# A nanobody interface on the murein DD-endopeptidase MepM

The nanobody covered a surface of the bacterial murein DD-endopeptidase MepM where strands bearing acidic side chains met a glycine-rich loop and a second loop carrying a tryptophan and a lysine. Every structure described here, like every gain, loss or tie, was computed rather than measured.

Target sequence: MNKLVHAIFLTLSLSACAEQAVDCSVFDEQAKSKYILPFQKGESYKVEVATGHYRASNGGVGLYAVDFNMPIGTTIVAARAGEVVAVREQFEDWNGKDLAENFVFIKHADGTVARYFHLTHLGALVEEGEQVKQGQIIAKSGNTGQSGGPHLHFDVQTCGPNLPPHYNQKPCGQTLPVVFENTKPHQCGIEAGKVYKAI

Starting nanobody: QVQLQESGGGLVQPGGSLRLSCIASGRTFSIYTMGWFRQVPGKERTFVSGIRWGSDITYYVNSVKGRFTISRDRAKNTVYLQMNSLKPEDTAVYYCAASIRATDRWYWGQGTQVTVSS

Backbone model:
Amino acid sequence: MNKLVHAIFLTLSLSACAEQAVDCSVFDEQAKSKYILPFQKGESYKVEVATGHYRASNGGVGLYAVDFNMPIGTTIVAARAGEVVAVREQFEDWNGKDLAENFVFIKHADGTVARYFHLTHLGALVEEGEQVKQGQIIAKSGNTGQSGGPHLHFDVQTCGPNLPPHYNQKPCGQTLPVVFENTKPHQCGIEAGKVYKAI
Amino acid sequence: QVQLQESGGGLVQPGGSLRLSCIASGRTFSIYTMGWFRQVPGKERTFVSGIRWGSDITYYVNSVKGRFTISRDRAKNTVYLQMNSLKPEDTAVYYCAASIRATDRWYWGQGTQVTVSS
Repeated sequence: MNKLVHAIFLTLSLSACAEQAVDCSVFDEQAKSKYILPFQKGESYKVEVATGHYRASNGGVGLYAVDFNMPIGTTIVAARAGEVVAVREQFEDWNGKDLAENFVFIKHADGTVARYFHLTHLGALVEEGEQVKQGQIIAKSGNTGQSGGPHLHFDVQTCGPNLPPHYNQKPCGQTLPVVFENTKPHQCGIEAGKVYKAI
Repeated sequence: QVQLQESGGGLVQPGGSLRLSCIASGRTFSIYTMGWFRQVPGKERTFVSGIRWGSDITYYVNSVKGRFTISRDRAKNTVYLQMNSLKPEDTAVYYCAASIRATDRWYWGQGTQVTVSS
């Protein structure tokens, strides 16, 4: 009975609606992840948008992105060590304009780049060329650019063959699936609607 | 996917009041924030006030705190801006705006003129 019900669900998944099971195999093992949550230990924030669950199949910049709801001015830390390769901080919160968001980008030793978007006005606490350690304070969160309310947009990009991401920003336009070592179990990725604490 | 229709603008004297309304239609269950921006000719559009659609959290620019109140009626898909103690500096075109949960994309109404003048 249970095996027949399981087989029926599998066939319905292949032939019926657009709801698809999350492919957990795309994510690294959480205990071995090179990433921590990008906010201070002891802090907890709700995820509004999560990786692997809602994005266009064409590899858009948001495919594996995570949006953490947080007040403007929340301290942001580097999820992984690397070099700061881009900083923008001149835009005001609540501007509502595409391409008018503040950010910090950090390039890792393997060539991947973490992107920290929607930072507050003058909210970069690091400079281009600076080397940062995992957990180092790098920025203050905000609500700049095309953003409907205060949050941090975090993603990790690959560097592919010379196609810049949307917003004329470094680096490549493809996101990587990411799990975070320092929080509760989420081996199939961070889930929208849930609260995660940095431990 | 979301269409917005403002009403309630007009001419008032300093110290007066107006109430703006904005009705949303289309895919309204996907709305994350609704709010109001304003624009003075020759300047950029600036934020006035916003309200989270699901949680009643409100936001105000400092210059309107204590004078403006944002509210919503989810059953009518309507957001309101009660503007009291109006000043000449509040003169602008007021735009209703809605952001979409998944993308934070903003949709804009056509605008309604508010003029505060003696």

Residues are numbered sequentially along each chain, without an antibody scheme.

## The binding loops across the glycine-rich loop and Trp94

The first mutant, combining p.Thr33Tyr, p.Tyr59Ser and p.Ser99Arg, was a much poorer predicted binder than the start. In the binder, CDR1 Thr33 had hydrogen-bonded to the backbone of target Gly148, CDR3 Ser99 had grazed that glycine, and CDR2 Tyr59 had rested against target Trp94 and Pro150. No reliable binding mode emerged, so crowding at Gly148 and lost aromatic contact were only possible explanations.

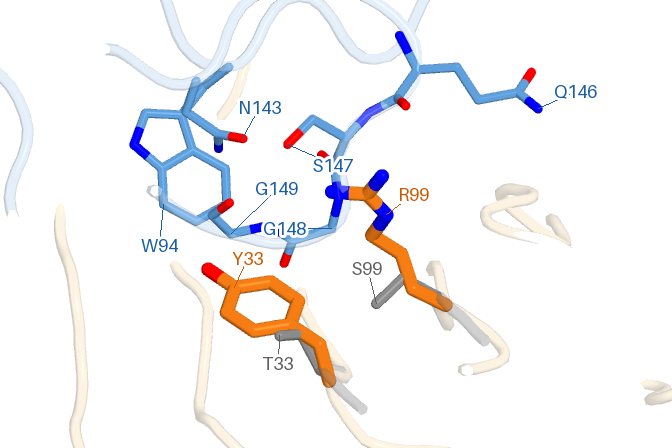
Binder changes p.Ser99Arg and p.Thr33Tyr, overlaid on the earlier pose near target Trp94 and Gly148, with old side chains gray, new ones orange and target residues blue. Dashes in these pictures mark polar contacts in a single prediction; the discussion ignores those that don't recur across predictions.

Together, p.Thr33Gln, p.Tyr59Asp and p.Asp104Asn were computed to be strongly unfavorable. Binder Asp104, in CDR3, had hydrogen-bonded to the Gly148 backbone while lying near the like charge of target Asp67. Asparagine should ease that repulsion, but the mutant could not be placed with confidence, and any benefit was hidden.

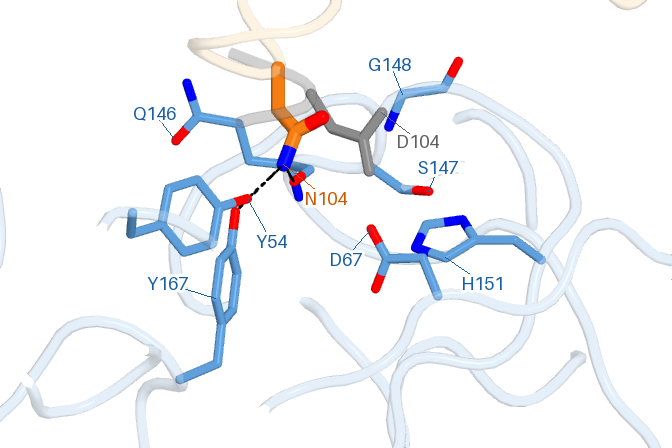
Binder p.Asp104Asn among target Asp67, Ser147, Gly148 and His151.

A CDR3 mutant with p.Ala102Ser, p.Thr103Asp and p.Asp104Gly underperformed the start in silico. Binder Ala102 had only brushed target Val49 and Tyr54, and binder Thr103 target Gln146. Losing the closer contacts of Asp104 may have mattered in this setting, though the pose was uncertain and no change was isolated.

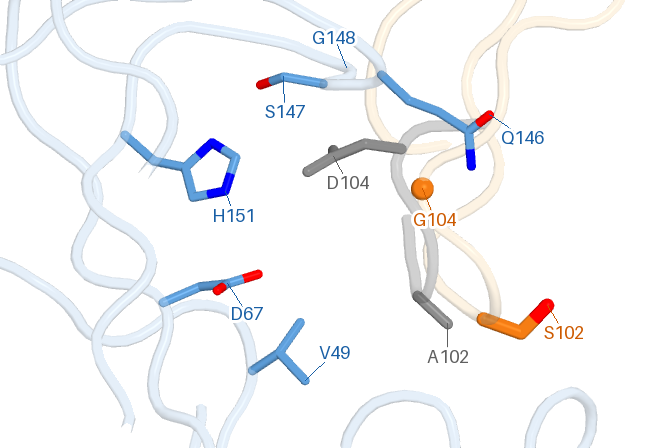
Binder p.Asp104Gly and p.Ala102Ser near target Val49, Asp67 and Gln146.

With p.Thr33Tyr, p.Arg101His and p.Trp106Thr, the nanobody was predicted to bind far more weakly. In its CDR3, Arg101 had formed a salt bridge with target Glu48, while Trp106 had lain across target Trp94, Gly96, Ser147 and Gly148, hydrogen-bonding to the Ser147 backbone. A mostly neutral histidine and a small threonine probably could not fill those roles, although the new contacts were unresolved.

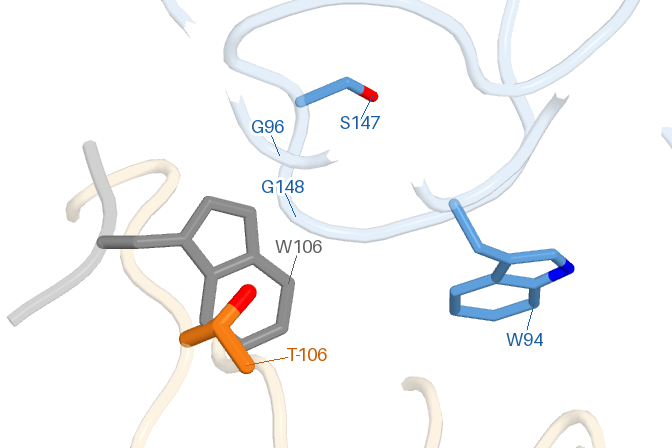
Binder p.Trp106Thr beside target Trp94, Gly96, Ser147 and Gly148.

The combination of p.Thr33Leu, p.Tyr59Asp and p.Arg101Lys also underperformed badly in silico. Leucine lacked the hydroxyl that had suited the target's Gly148 backbone, and aspartate put charge where a ring had met Trp94 and Pro150. Lysine kept a positive charge, but without a dependable pose its pairing with target Glu48 was unknown.

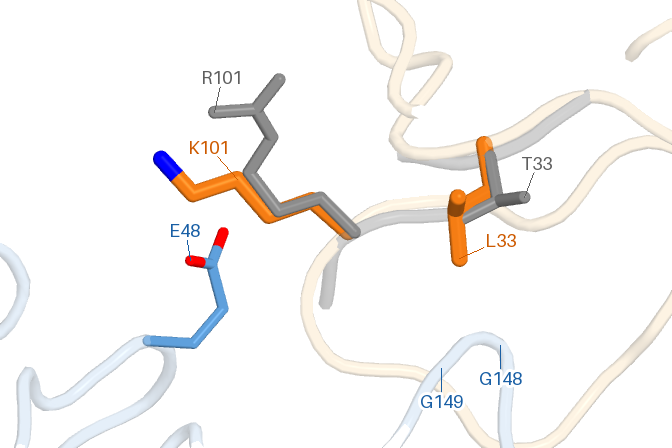
Binder p.Thr33Leu and p.Arg101Lys, overlaid on the earlier pose by target Glu48, Gly148 and Gly149.

## CDR1 and the acidic strands

The mutant carrying p.Tyr32Thr, p.Asp104Tyr and p.Trp106Thr was a far poorer predicted binder. Binder Tyr32 had leaned on target Glu48 and Gly148 and hydrogen-bonded to Asn69. All three replaced residues had touched Gly148, so the fit around that loop plausibly suffered; no trustworthy arrangement took its place.

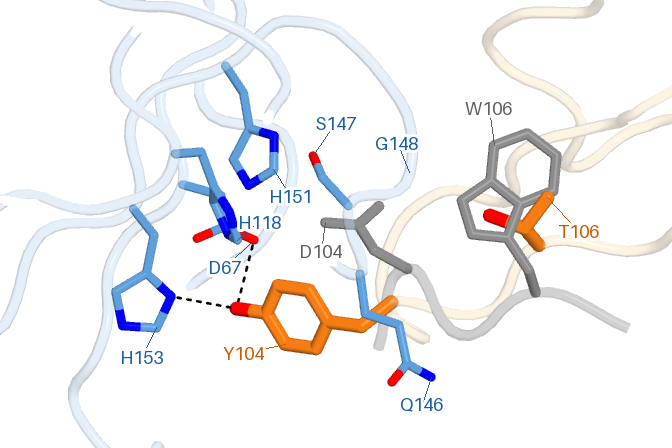
Binder p.Asp104Tyr and p.Trp106Thr with target Asp67, Ser147, Gly148 and His151.

Introducing p.Tyr32Phe, p.Arg52Ser and p.Tyr59Leu was computed to be highly unfavorable. Phenylalanine had no hydroxyl to offer target Asn69, serine replaced a CDR2 arginine that had skimmed Asn69 and Pro150, and leucine removed a ring beside Trp94. The pose was undetermined, and the start remained the best design so far.

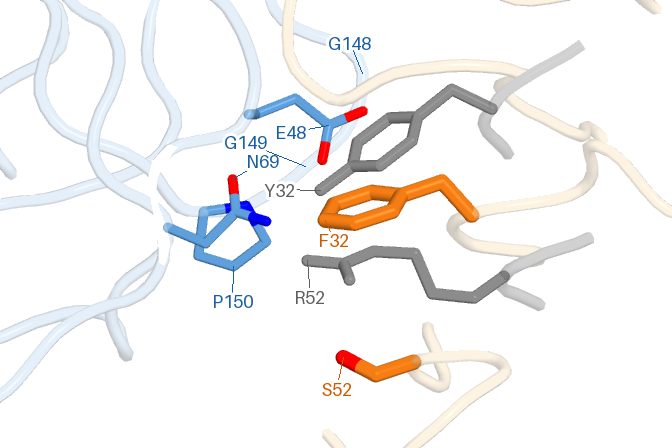
Binder p.Tyr32Phe and p.Arg52Ser near target Glu48, Asn69 and Pro150.

On its own, p.Tyr32Lys made a much better predicted binder and was carried forward. Lys32 kept contact with target Gly148 but gave up the tyrosine's contacts with Glu48 and Asn69. Binder Arg52 took over those partners, forming a salt bridge and a hydrogen bond, respectively. The gain therefore seemed partly indirect: removing the ring may have let the arginine in, while the added positive charge suited an acidic surface.

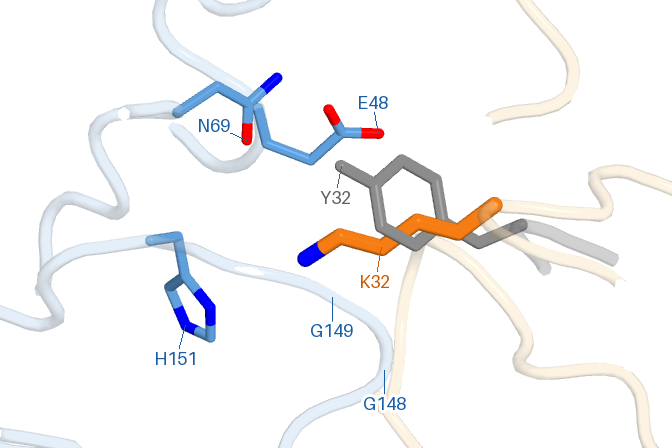
Binder p.Tyr32Lys beside target Glu48, Asn69 and Gly148.

## CDR3 and CDR2 around Gly148 and Glu48

Added to the Lys32 design, p.Ser99Gly was predicted to make binding much weaker. Binder Ser99 had by then settled against target Gly148 and hydrogen-bonded to its backbone. Glycine removed the hydroxyl and left no convincing pose, suggesting that this version of CDR3 relied on the serine.

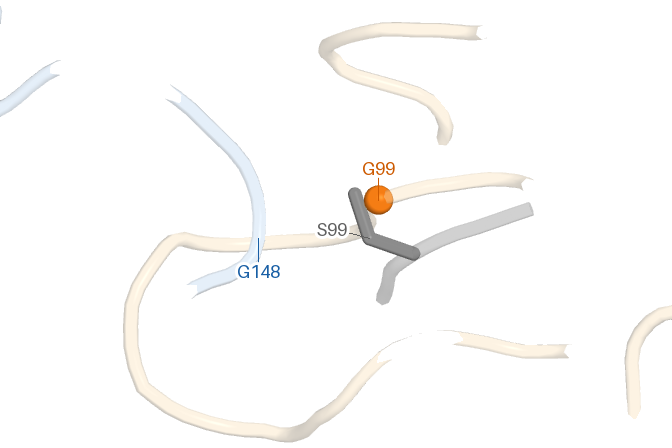
Binder p.Ser99Gly next to target Gly148.

The change p.Arg101Trp was computed to be about neutral and was not kept. Tryptophan still lay against target Glu48, without the salt bridge. Binder Arg52 also lost its hydrogen bond to Asn69, and Ser99 its hold on Gly148. These losses did not explain the tie.

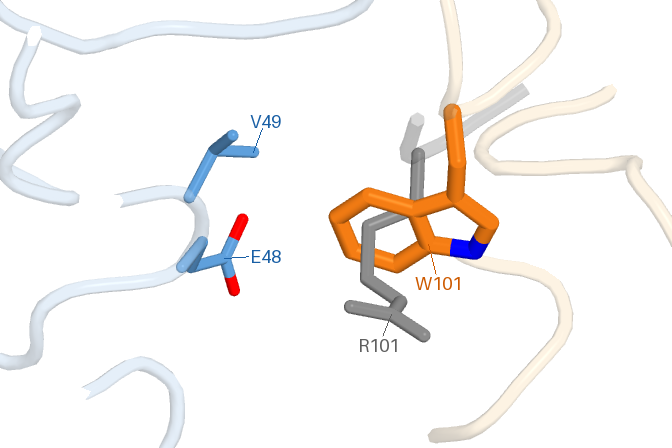
Binder p.Arg101Trp with target Glu48 and Val49.

The p.Asp104Thr mutant greatly underperformed the best design so far in silico. Despite neighboring target Asp67, the aspartate had contacted Ser147 and hydrogen-bonded to His151 and the Gly148 backbone. Threonine gave no reliable placement, perhaps because its branched side chain fitted poorly. Removing the charge was not enough.

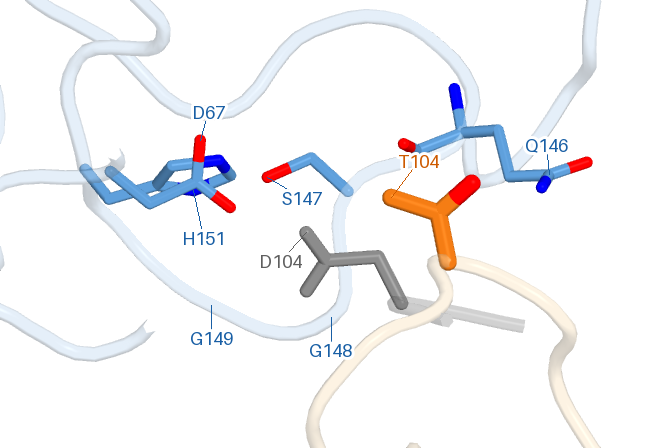
Binder p.Asp104Thr, overlaid on the earlier pose near target Asp67, Gly148 and His151.

With p.Arg52Asp, p.Ser99Gly and p.Asp104Gly, the nanobody was predicted to bind far more tightly, and all three changes were kept. Locally they looked costly: Asp52 lost the arginine's bonds and brought like charge near target Glu48, both glycines only brushed the glycine-rich loop, and binder Arg101 lost its salt bridge. However, binder Lys32 now lay against Glu48, formed a salt bridge with it and hydrogen-bonded to Asn69.

Smaller side chains may have allowed the lysine to settle into that site. No single change could be credited, and both glycine changes had appeared in poorer mutants, so their effects seemed to depend on their neighbors.

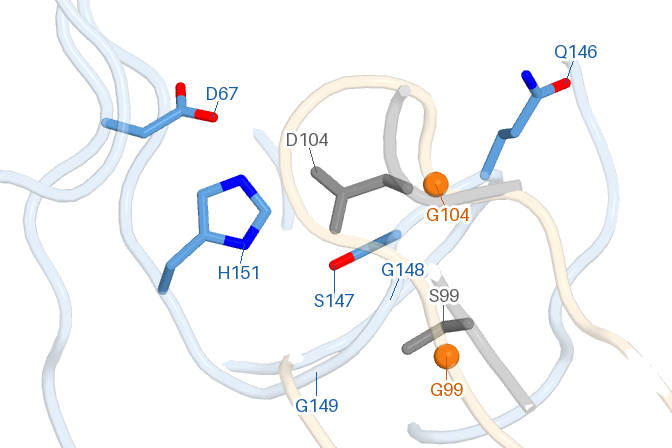
Binder p.Asp104Gly and p.Ser99Gly by target Asp67, Ser147, Gly148 and His151.

On this new background, p.Gly104Glu gave a poorer predicted binder. Glutamate made fuller contact with target Gln146 and Ser147 and hydrogen-bonded to the Gly148 backbone, but returned negative charge near Asp67. Binder Arg101 regained its salt bridge, and Tyr59 bonded to the backbone of target Ile72. Meanwhile, binder Lys32 left Glu48 and Asn69 for a hydrogen bond to His151. That shift and the repulsion may have outweighed the added contacts.

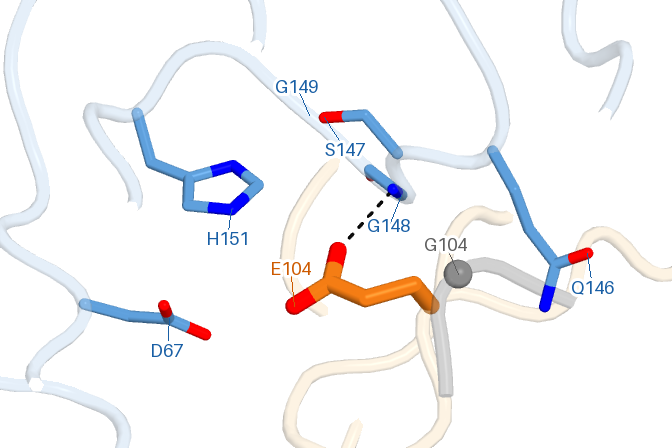
Binder p.Gly104Glu among target Asp67, Gln146, Ser147 and Gly148.

Combining p.Gly99Leu, p.Arg101Lys and p.Gly104Ala was computed to be very unfavorable. Both binder glycines had lightly touched the target's glycine-rich loop, and Arg101 had rested on target Glu48. Added bulk might have prevented a close approach, but the modelled complex was too uncertain to tell.

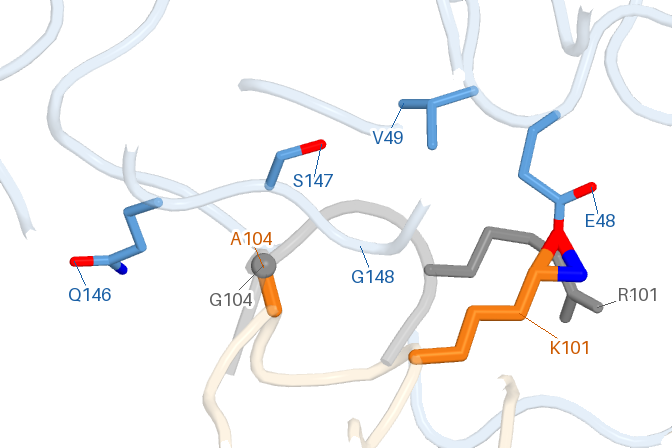
Binder p.Gly104Ala and p.Arg101Lys near target Glu48, Ser147 and Gly148.

The mutant with p.Lys32Tyr, p.Asp52Arg and p.Gly104His was predicted to bind much more weakly. It restored two starting residues, removing the like charge beside target Glu48 but also the lysine that had bonded to Glu48, Asn69 and the Pro150 backbone. That loss was a plausible cause, as was histidine's bulk by the glycine-rich loop; no credible pose distinguished them.

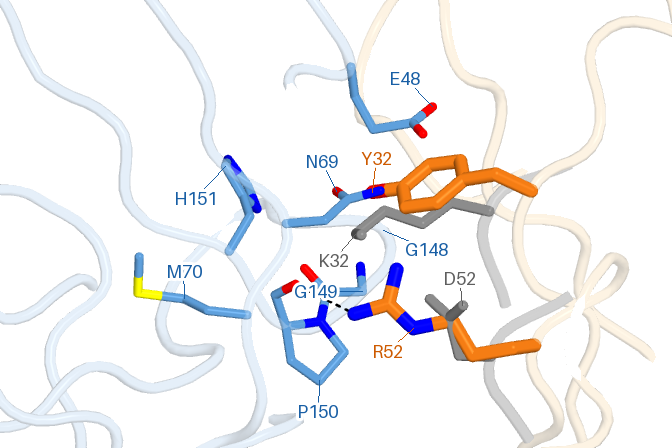
Binder p.Lys32Tyr and p.Asp52Arg with target Glu48, Asn69, Pro150 and His151.

## The flanks at Val49, Gln146 and Trp94

A mutant bearing p.Gly99Leu, p.Ala102Val and p.Thr103Lys underperformed heavily in silico. Binder Ala102 had nestled against target Val49, and the Thr103 backbone had hydrogen-bonded to target Gln146. The larger replacements could not be located reliably. Crowding seemed possible, especially as Leu99 had now appeared in two poor mutants, though never alone.

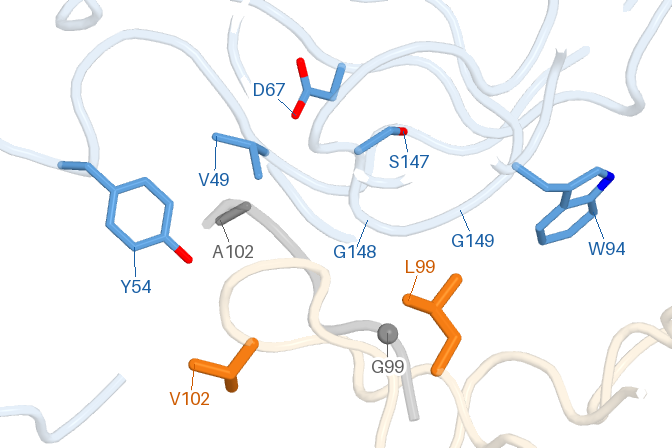
Binder p.Gly99Leu and p.Ala102Val near target Val49, Tyr54 and Gly148.

The changes p.Asp52Asn, p.Tyr59Ile and p.Trp106Arg produced a far poorer predicted binder. Asparagine removed the charge near target Glu48, but the other changes took away both Tyr59, which had touched target Ile72, Trp94 and Pro150, and Trp106, which had touched Trp94 and Gly148 and bonded to the Ser147 backbone. No clear pose remained, and lost aromatic contact may have outweighed any electrostatic relief.

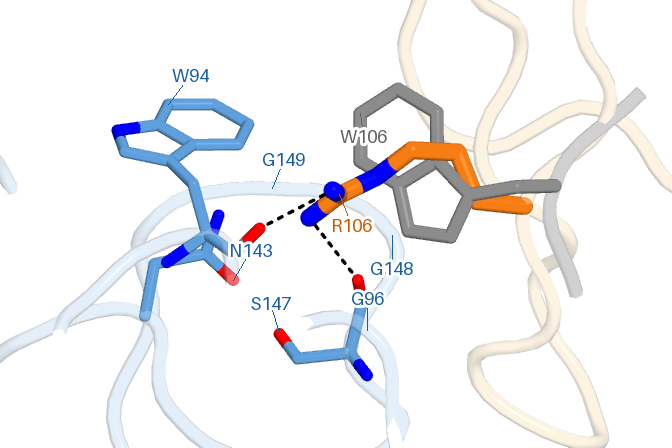
Binder p.Trp106Arg beside target Trp94, Ser147 and Gly148.

## The whole interface

The best design overall carried p.Tyr32Lys, p.Arg52Asp, p.Ser99Gly and p.Asp104Gly. It was a much better predicted binder than the start, with a confidently modelled interface.

Final nanobody: QVQLQESGGGLVQPGGSLRLSCIASGRTFSIKTMGWFRQVPGKERTFVSGIDWGSDITYYVNSVKGRFTISRDRAKNTVYLQMNSLKPEDTAVYYCAAGIRATGRWYWGQGTQVTVSS

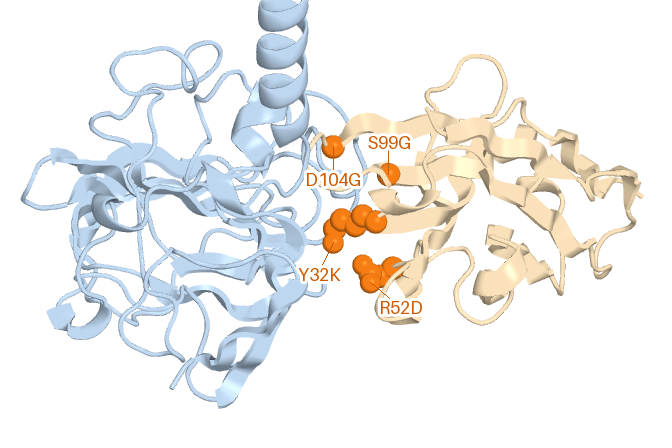
The final complex, with the target pale blue, the binder pale orange and side chains differing from the start as orange spheres.

The predictions favored a lysine at binder position 32, reaching target Glu48, Asn69 and the Pro150 backbone. They favored glycines at 99 and 104 when these came together with Asp52, although the aspartate's own value was never isolated. Position 101 accepted either arginine or tryptophan against Glu48 in the one background where they were compared.

The favored design also kept binder Thr33 as a small hydrogen-bonding partner for target Gly148, and binder Tyr59, Trp106 and framework Phe37 and Phe47 as aromatic surfaces around target Trp94. Framework Glu44 paired with target Lys97. Support for these was less direct, since positions 33, 59 and 106 changed only in combinations and the framework never did.

The predictions argued against threonine or glutamate at 104, glycine at 99 without its companion changes, and combinations that added bulk beside the glycine-rich loop or removed aromatic rings around Trp94. Extra contacts were not favored when they came with the loss of Lys32's hold on Glu48 and Asn69.